The target was a DUF6471 domain-containing protein from Saccharophagus degradans: MANIYQNESMRKTLARYIRAQMELAGVTYNGLSVKLEEKFGIIHNPATLRNKVNSGALGAQMFLFMVLCLEVDTLQMRELEKIYLKIKEAENNGAEMKEAEKLPPVD

The starting antibody Fv, numbered sequentially along each chain, was: VH: DVKLVESGGGLVKLGGSLKLSCAASGFTLSDYLTSWVRQTPEKRLELVATIYWDPSRKYHPDTMKGRFTISRDNAKNTLYLQMSSLKSEDTALYYCARTADNGDNYFDYWGQGTTLTVSS VL: DVVMTQTPLSLPVSLGDPASISCRSSQSLLRLFGLRFLHWYLQKPGQSPKLLIYKVSDRASGVPDKFSGSGSGTDFTLKISRVEAEDQGVYFCSQAFKASYTFGGGTKLEIK

Modelled complex:
């Protein structure tokens, strides 16, 4: 789908959610790339995956493939909402707007 | 502009060895899955080897394993194919090819190829 | 490995006539959510192969709509509605599930 809608707080929400699911599953971006290939045959560079997740510039279809690879059985919409509200609260309190998601090491 | 330029082909005797090179320009080779694909005199295409962005991850079809090794020099942005124990059926035009990094898995760029002839 | 079988191997066609090329895989290419990594390449005389159709039916950039692809899990077809001289060459189907690419034997299309 073309990238019509952009919302920075929602981008951060997606990034935080996916990274949290990766931590729970014990999966690195290299591991996620391997899982995408093994489960779906999709060939995708882990550095590109990391950049897409960290920026939140992730299409909905790739998000679904990722959560399936991370064995997320149920999307807990209230947990996604909590993440979003915490991000909005931090923005209103003048906290760092970006907890820096550093660019993944490329080499 | 994305370019792939193969070199190193030639005439080699049965049982011999040869190393092919593929110079890449317009992109960083280690950002892509890249492959050697050969075209036989009968015009059939066969995958020879594939190397991932992690150079320890490689794929060789069963028919090629043990004799051919794919490798990459990131500083030179160059892909290699080390071939040994060459047989007459290895006579072919050898292409290097890049897999698109978009999840669709097709080869988006091919070189023009370098010819290997194995003589008795 | 997945074996791809292509027919016919030689396809002489009169200018302006339709053409059809068949490709069959030894295993189903159907994956979760209907994914099928079946691609078609055209190699024009003296050139390297170039992507024509990807994922069964999607045309590559710049490919005219006279080319269409279709298929099941194992049986795939490329159609050309009206053949022109620039369509001559060798057509290859390819499966691309993971990095273990395999190709059909090729179909040489020539104007007779």
């Amino acid at each position: 789908m073309a990238n019509i809608y952009q919302n920075e707080s929602m981008r951060k929400t997606l990034a935080r959610y996916i990274r949290a699911q990766m931590e729970l599953a014990g999966v690195t971006y290299n591991g996620l790339s391997v899982k995408l290939e093994e489960k779906f045959g999709i060939i995708h560079n882990p550095a590109t995956l990391r950049n897409k997740v960290n920026s939140g510039a992730l299409g909905a279809q790739m998000f679904l493939f990722m959560v399936l690879c991370l064995e997320v059985d149920t999307l807990q919409m209230r947990e996604l909402e909590k993440i979003y509200l915490k991000i909005k609260e931090a923005e209103n309190n003048g906290a760092e707007m970006k907890e820096a998601e550093k660019l993944p090491p490329v080499d | 502009d994305v370019k792939l330029v193969e070199s190193g082909g030639g005439l080699v005797k049965l049982g011999g060895s040869l190393k092919l090179s593929c110079a890449a320009s317009g992109f960083t080779l280690s950002d892509y899955l890249t492959s050697w694909v050969r075209q036989t005199p009968e015009k059939r295409l066969e995958l020879v080897a594939t190397i991932y962005w992690d150079p320890s991850r490689k794929y060789h079809p069963d028919t090629m394993k043990g004799r051919f090794t794919i490798s990459r020099d990131n500083a030179k942005n160059t892909l290699y194919l080390q071939m040994s124990s060459l047989k007459s059926e290895d006579t072919a035009l050898y292409y290097c090819a890049r897999t698109a990094d978009n999840g669709d898995n097709y080869f988006d760029y091919w070189g023009q190829g370098t010819t290997l002839t194995v003589s008795s | 490995d997945v074996v791809m079988t292509q027919t016919p191997l030689s396809l002489p066609v009169s200018l302006g006539d339709p053409a059809s090329i068949s490709c069959r895989s030894s295993q189903s290419l159907l994956r979760l959510f209907g994914l099928r990594f079946l691609h078609w390449y055209l190699q024009k005389p003296g050139q390297s192969p170039k992507l024509l159709i990807y994922k069964v039916s999607d045309r590559a950039s710049g490919v005219p709509d006279k080319f269409s692809g279709s298929g099941s899990g194992t049986d795939f077809t490329l159609k050309i509605s009206r053949v022109e001289a620039e369509d001559q060459g060798v057509y290859f189907c390819s499966q691309a599930f993971k990095a273990s690419y395999t190709f059909g034997g090729g179909t040489k299309l020539e104007i007779k």

Every structure and change in binding described here was computed, not measured.

The first variant paired heavy p.Tyr52His with light p.Leu35Arg. The tyrosine had hydrogen-bonded to target Glu37, and the leucine had rested against target Phe40 and Phe65. With these substitutions, predicted binding went down sharply. No reliable bound structure emerged, though a shorter hydrogen-bond donor or a charge beside aromatic rings could each have been responsible.

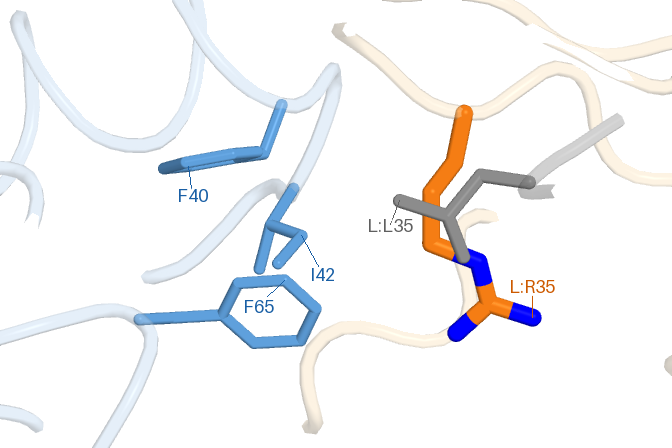
Light p.Leu35Arg, with the old side chain gray, the new one orange, and target Phe40, Ile42 and Phe65 blue. These views use one predicted model apiece and draw its polar contacts as dashes; the text goes by what most predictions agree on, which may be fewer bonds.

Next came heavy p.Asp101Asn and p.Asn105Glu. The aspartate had hydrogen-bonded to target His44, Thr48 and the Asn45 backbone, and the asparagine to the target backbone at Gly41 and Ile43. In silico, affinity declined relative to the parent. The complex could not be modelled confidently; moving a negative charge along CDR-H3 may have upset this polar network.

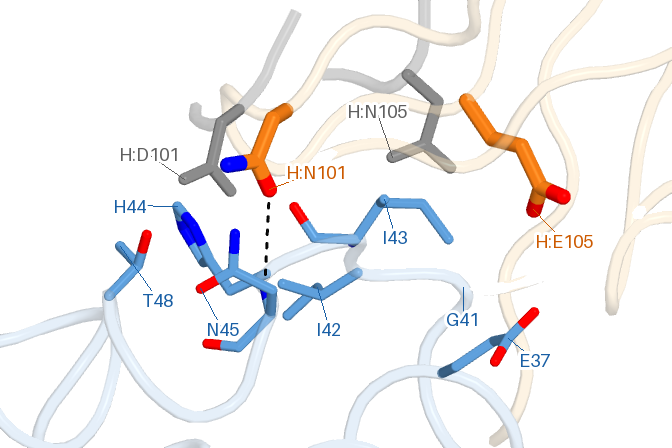
Heavy p.Asp101Asn and p.Asn105Glu with target Gly41, Ile43, His44, Asn45 and Thr48.

Heavy p.Thr99Tyr and p.Gly103Lys enlarged residues that had only brushed target Ile43 and, for the glycine, Ile42. The pair made little difference to predicted binding and was not kept. The tyrosine settled against target Ile43 and the lysine against Ile42, but light Leu32 left target Phe40, perhaps cancelling the gain.

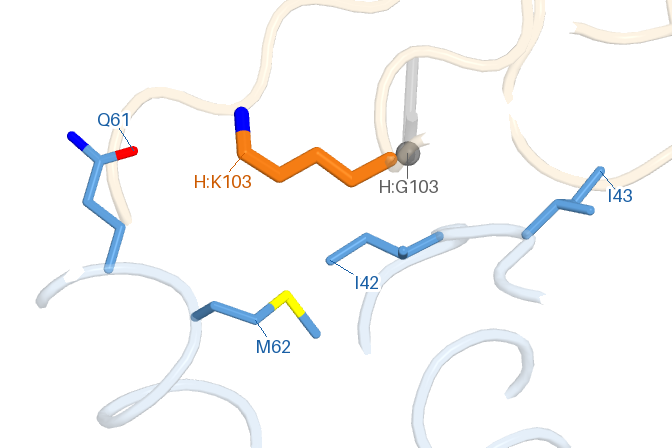
Heavy p.Gly103Lys near target Ile42, Ile43, Gln61 and Met62.

Heavy p.Asp101Gln was combined with light p.Leu35Phe and p.Lys98Val. These replaced the aspartate bonded to target His44 and Thr48, the leucine on target Phe40 and Phe65, and a lysine lying against target Glu37. All told, the variant was predicted to bind far more weakly. It had no dependable pose, although losing the aspartate was again a plausible cause.

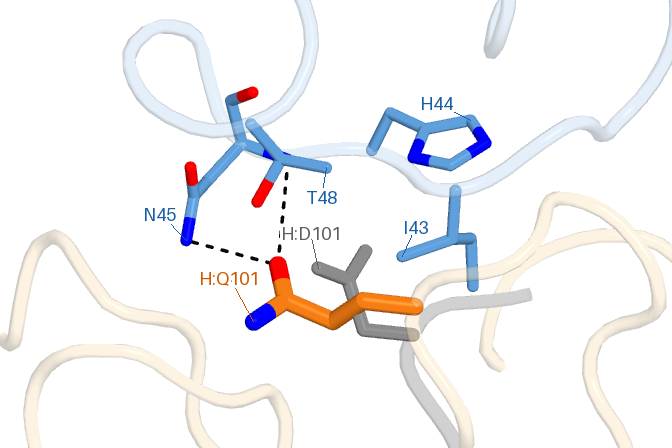
Heavy p.Asp101Gln beside target His44, Asn45 and Thr48.

Light p.Arg36Gln and p.Lys98Gly removed an arginine with no lasting target contact and the lysine beside target Glu37. With the binder so modified, computed affinity rose, and this variant became the parent. Light Gly98 formed a backbone-to-backbone hydrogen bond with target Gly41, as did heavy Gly103 and Asp104 with target Ile43, while heavy Asn105 lost its bond there. Glycine's flexibility may have let the loops sit closer, though neither substitution was tested alone.

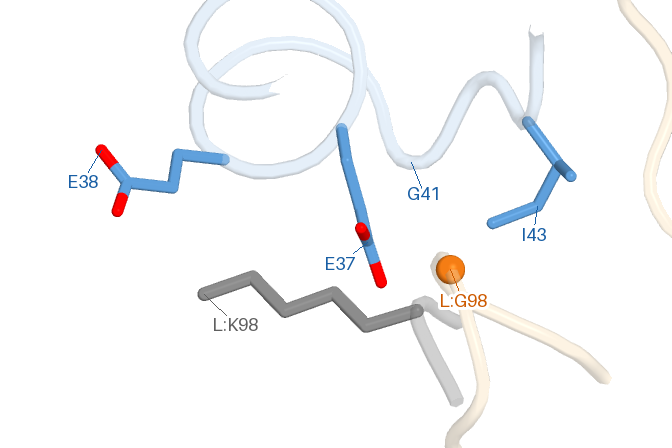
Light p.Lys98Gly with target Glu37, Glu38, Gly41 and Ile43.

Heavy p.Asn102Leu replaced a residue grazing target Ile43 and His44, and heavy p.Asn105Arg one that touched target Ile43 and bonded to the Gly41 backbone. Engineered into the parent, they greatly loosened predicted binding. No convincing complex resulted. Arginine may have been too long for a site so close to the target backbone.

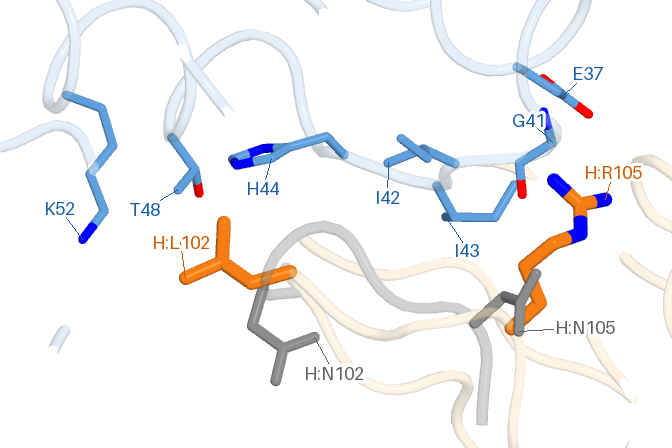
Heavy p.Asn105Arg and p.Asn102Leu near target Gly41, Ile43 and His44.

Heavy p.Asp31Gln and p.Trp53Ser followed. The aspartate's backbone had bonded to target Asn45, while the tryptophan had covered target Ile43 through Pro46. When both were replaced, modelled binding went down. Glutamine kept the backbone bond, but serine scarcely reached target Asn45 and Pro46, suggesting that the missing aromatic surface was the greater cost.

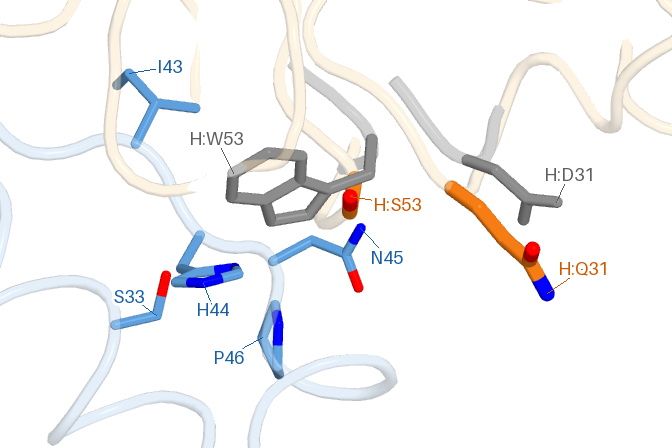
Heavy p.Trp53Ser and p.Asp31Gln with target Ile43, His44, Asn45 and Pro46.

Heavy p.Asp101Glu lengthened the acid bonded to target His44 and Thr48, and light p.Phe97Met replaced a ring lying on target Glu38, Phe40 and Gly41. Computed affinity fell far below the parent's. Glutamate preserved the aspartate's hydrogen bonds, but methionine found no stable contact, and heavy Gly103 and Asp104 lost their bonds to target Ile43. The longer acid may have displaced CDR-H3, compounding the loss of the ring.

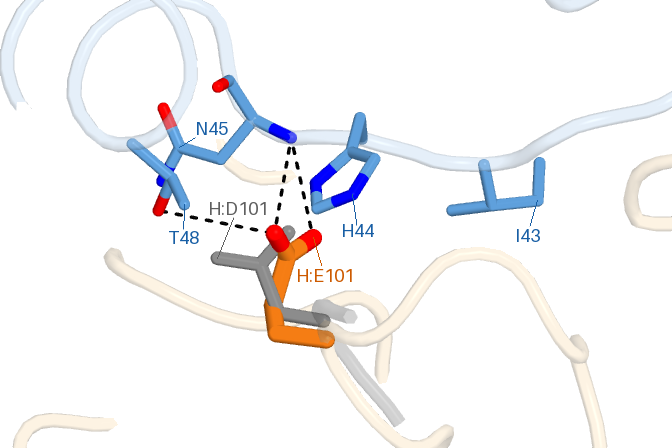
Heavy p.Asp101Glu beside target Ile43, His44, Asn45 and Thr48.

Another variant joined heavy p.Gly103Tyr to light p.Leu32Tyr and p.Ala99Asn. The glycine and alanine had bonded through their backbones to target Ile43 and Glu37, respectively, and the leucine had touched target Phe40. Together, the substitutions made predicted binding worse. Light Tyr32 still met target Phe40, but those backbone bonds disappeared, possibly because bulkier side chains held the loops away.

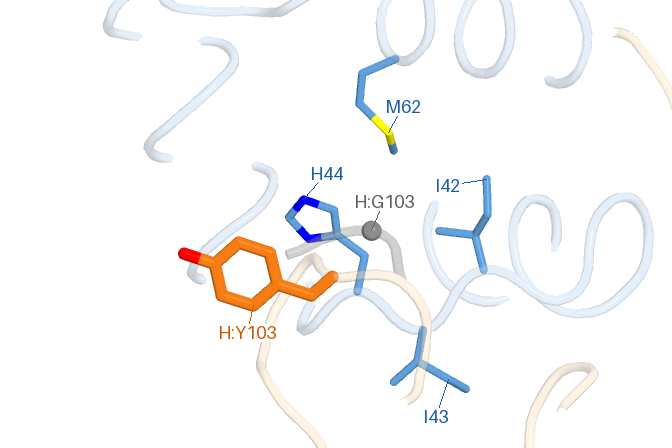
Heavy p.Gly103Tyr near target Ile42, Ile43, His44 and Met62.

Heavy p.Tyr32Asp changed a residue without a regular target partner, and light p.Leu35Asn one that now lay on target Ile42 and Phe65. Overall, the variant was expected to bind about as well as the parent, which was retained. The aspartate skimmed target Asn45 and the asparagine made no lasting contact, while light Phe33 regained target Phe40. The leucine's packing appeared dispensable, or at least replaceable.

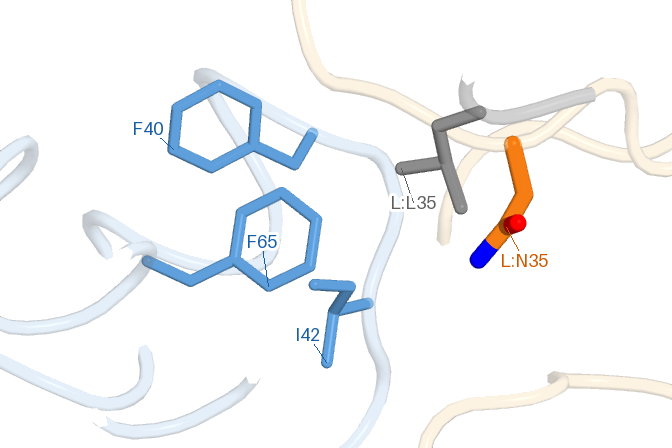
Light p.Leu35Asn with target Phe40, Ile42 and Phe65.

Heavy p.Ala100Pro and light p.Arg31Asn altered an alanine just touching target Ile43 and an arginine with no consistent target contact. Through these substitutions, predicted affinity rose, and both were carried forward. The new residues only grazed target Ile43 and Phe40, respectively. Light Phe33 gained packing against target Phe40, while CDR-H3 shed some contact with target Ile43. Proline might have steadied that loop, but the contacts offered no clear explanation.

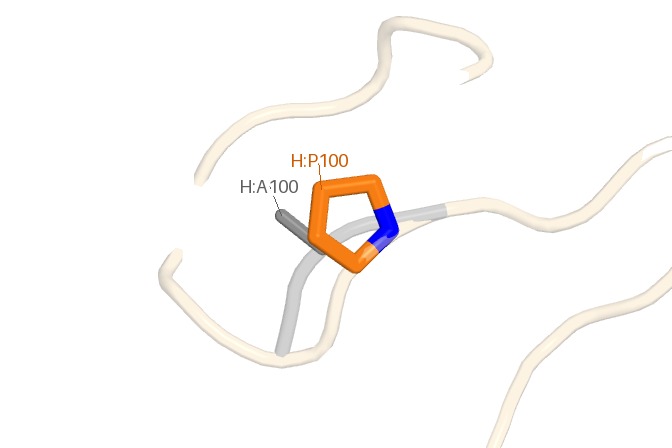
Heavy p.Ala100Pro, with no target residue near enough to draw.

Light p.Phe97Tyr, p.Gly98Asp and p.Ala99Ile rewrote part of CDR-L3. The phenylalanine had covered target Glu38, Phe40 and Gly41, and the glycine and alanine backbones had bonded to target Gly41 and Glu37. Built into the parent, the substitutions severely loosened modelled binding. The tyrosine and isoleucine made only glancing contacts, and the aspartate no steady ones. Added bulk, or an acid near the target's glutamates, probably hindered the loop's approach.

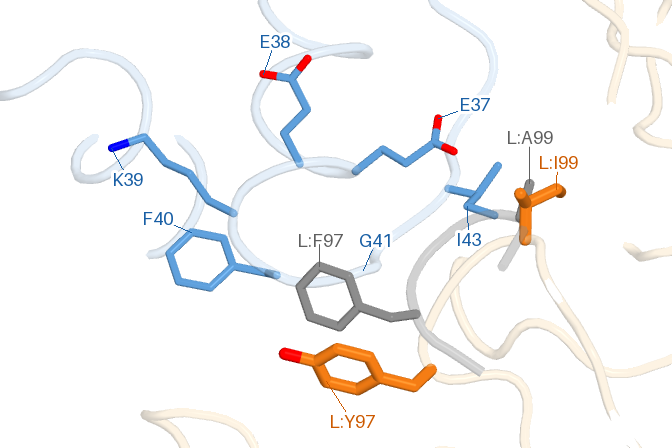
Light p.Phe97Tyr and p.Ala99Ile with target Glu37, Glu38, Phe40 and Gly41.

Heavy p.Gly103Asn and light p.Gly98Gln gave side chains to the glycines bonded to the target backbone at Ile43 and Gly41. With both in place, predicted binding went down steeply, and no trustworthy pose was found. These close approaches may have depended on glycine, although heavy position 103 had accepted lysine in an earlier parent that lacked its backbone bond.

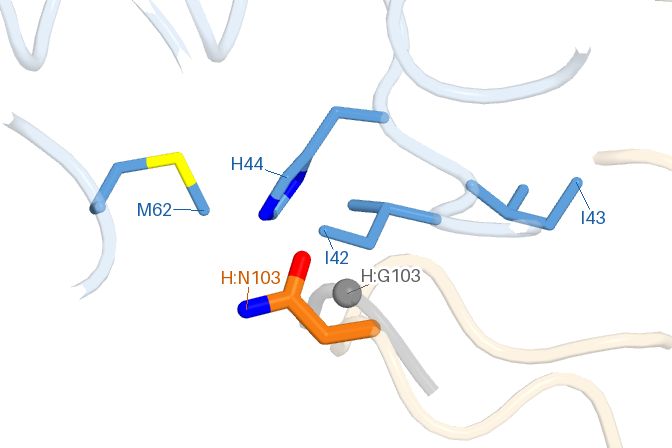
Heavy p.Gly103Asn near target Ile42, Ile43, His44 and Met62.

Heavy p.Thr99Ile replaced a threonine at the edge of target Ile43, and light p.Phe33Tyr added a hydroxyl to a ring against target Phe40, Phe65 and Leu68. In silico, affinity dropped below the parent's. The isoleucine packed against target Ile43, but the tyrosine traded target Phe65 and Leu68 for Lys39, and light Leu35 left target Ile42. The hydroxyl may have been unwelcome in that hydrophobic patch.

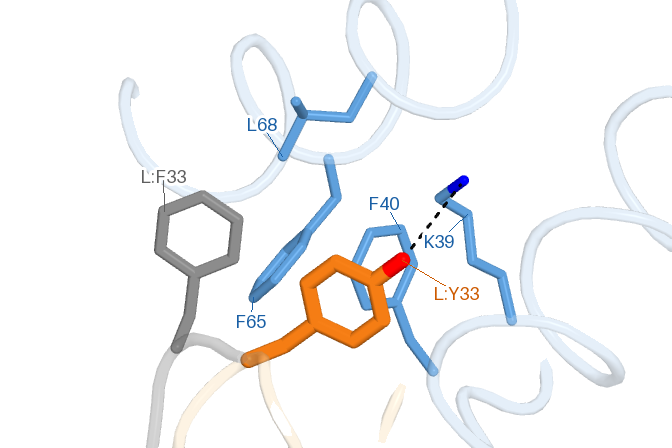
Light p.Phe33Tyr with target Lys39, Phe40, Phe65 and Leu68.

Light p.Leu29Ser, p.Gly34Leu and p.Tyr101Thr all changed residues with no sustained target contact. Taken together, they were predicted to strengthen binding and were kept. None of the new residues engaged the target steadily either. Heavy Thr99 regained target Ile43, while light Phe33 and Leu35 lost target Leu68 and Ile42, respectively. These shifts did not explain the gain, which may have come from loop shape.

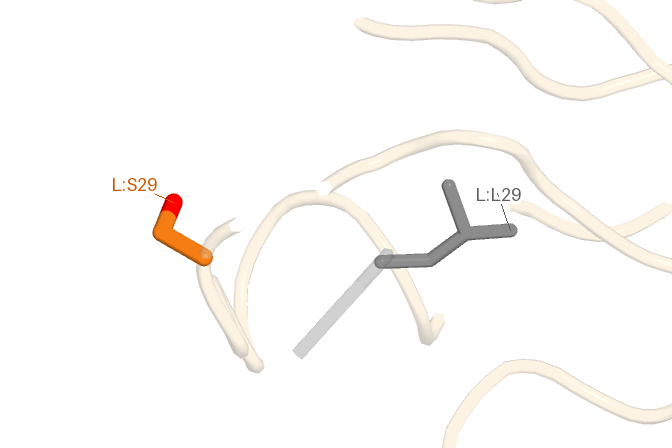
Light p.Leu29Ser, with the old binder overlaid on the new pose and no target residue within drawing range.

That variant was the best overall, carrying heavy p.Ala100Pro and light p.Leu29Ser, p.Arg31Asn, p.Gly34Leu, p.Arg36Gln, p.Lys98Gly and p.Tyr101Thr. It was predicted to bind far better than the starting antibody, with moderate confidence in its modelled interface.

Its sequence was: VH: DVKLVESGGGLVKLGGSLKLSCAASGFTLSDYLTSWVRQTPEKRLELVATIYWDPSRKYHPDTMKGRFTISRDNAKNTLYLQMSSLKSEDTALYYCARTPDNGDNYFDYWGQGTTLTVSS VL: DVVMTQTPLSLPVSLGDPASISCRSSQSSLNLFLLQFLHWYLQKPGQSPKLLIYKVSDRASGVPDKFSGSGSGTDFTLKISRVEAEDQGVYFCSQAFGASTTFGGGTKLEIK

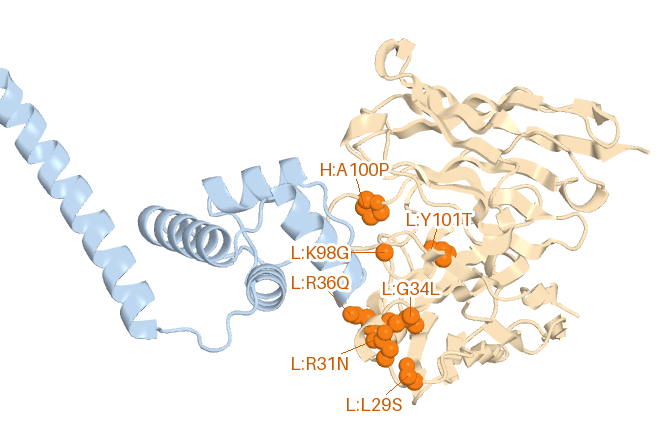
The final complex, with the target pale blue, the binder pale orange and side chains that differ from the start as orange spheres.

The predictions favored a binder that closely followed the target from Glu37 to Thr48, often bonding to its backbone. In the heavy chain, that meant Tyr52 and a salt-bridging Arg57 at target Glu37, hydrophobic Leu33 on target Ile43, and the broad ring of Trp53 over target Ile43 through Pro46. Short polar side chains also suited the site, with heavy Asp101 at target His44 and Thr48 and heavy Asn105 at target Gly41. In the light chain, the models preferred Phe33 and Phe97 around target Phe40. Small residues at light Gly98, light Ala99 and heavy Gly103 seemed to leave room for backbone hydrogen bonds.

The predictions argued against crowding those small residues, replacing heavy Asp101, lengthening heavy Asn105, or swapping out the contacting aromatic rings, even phenylalanine for tyrosine. Since every variant combined substitutions, these preferences remained inferences. The computed gains came from variants that kept the anchoring side chains and altered the loops around them, mostly at positions with little or no target contact.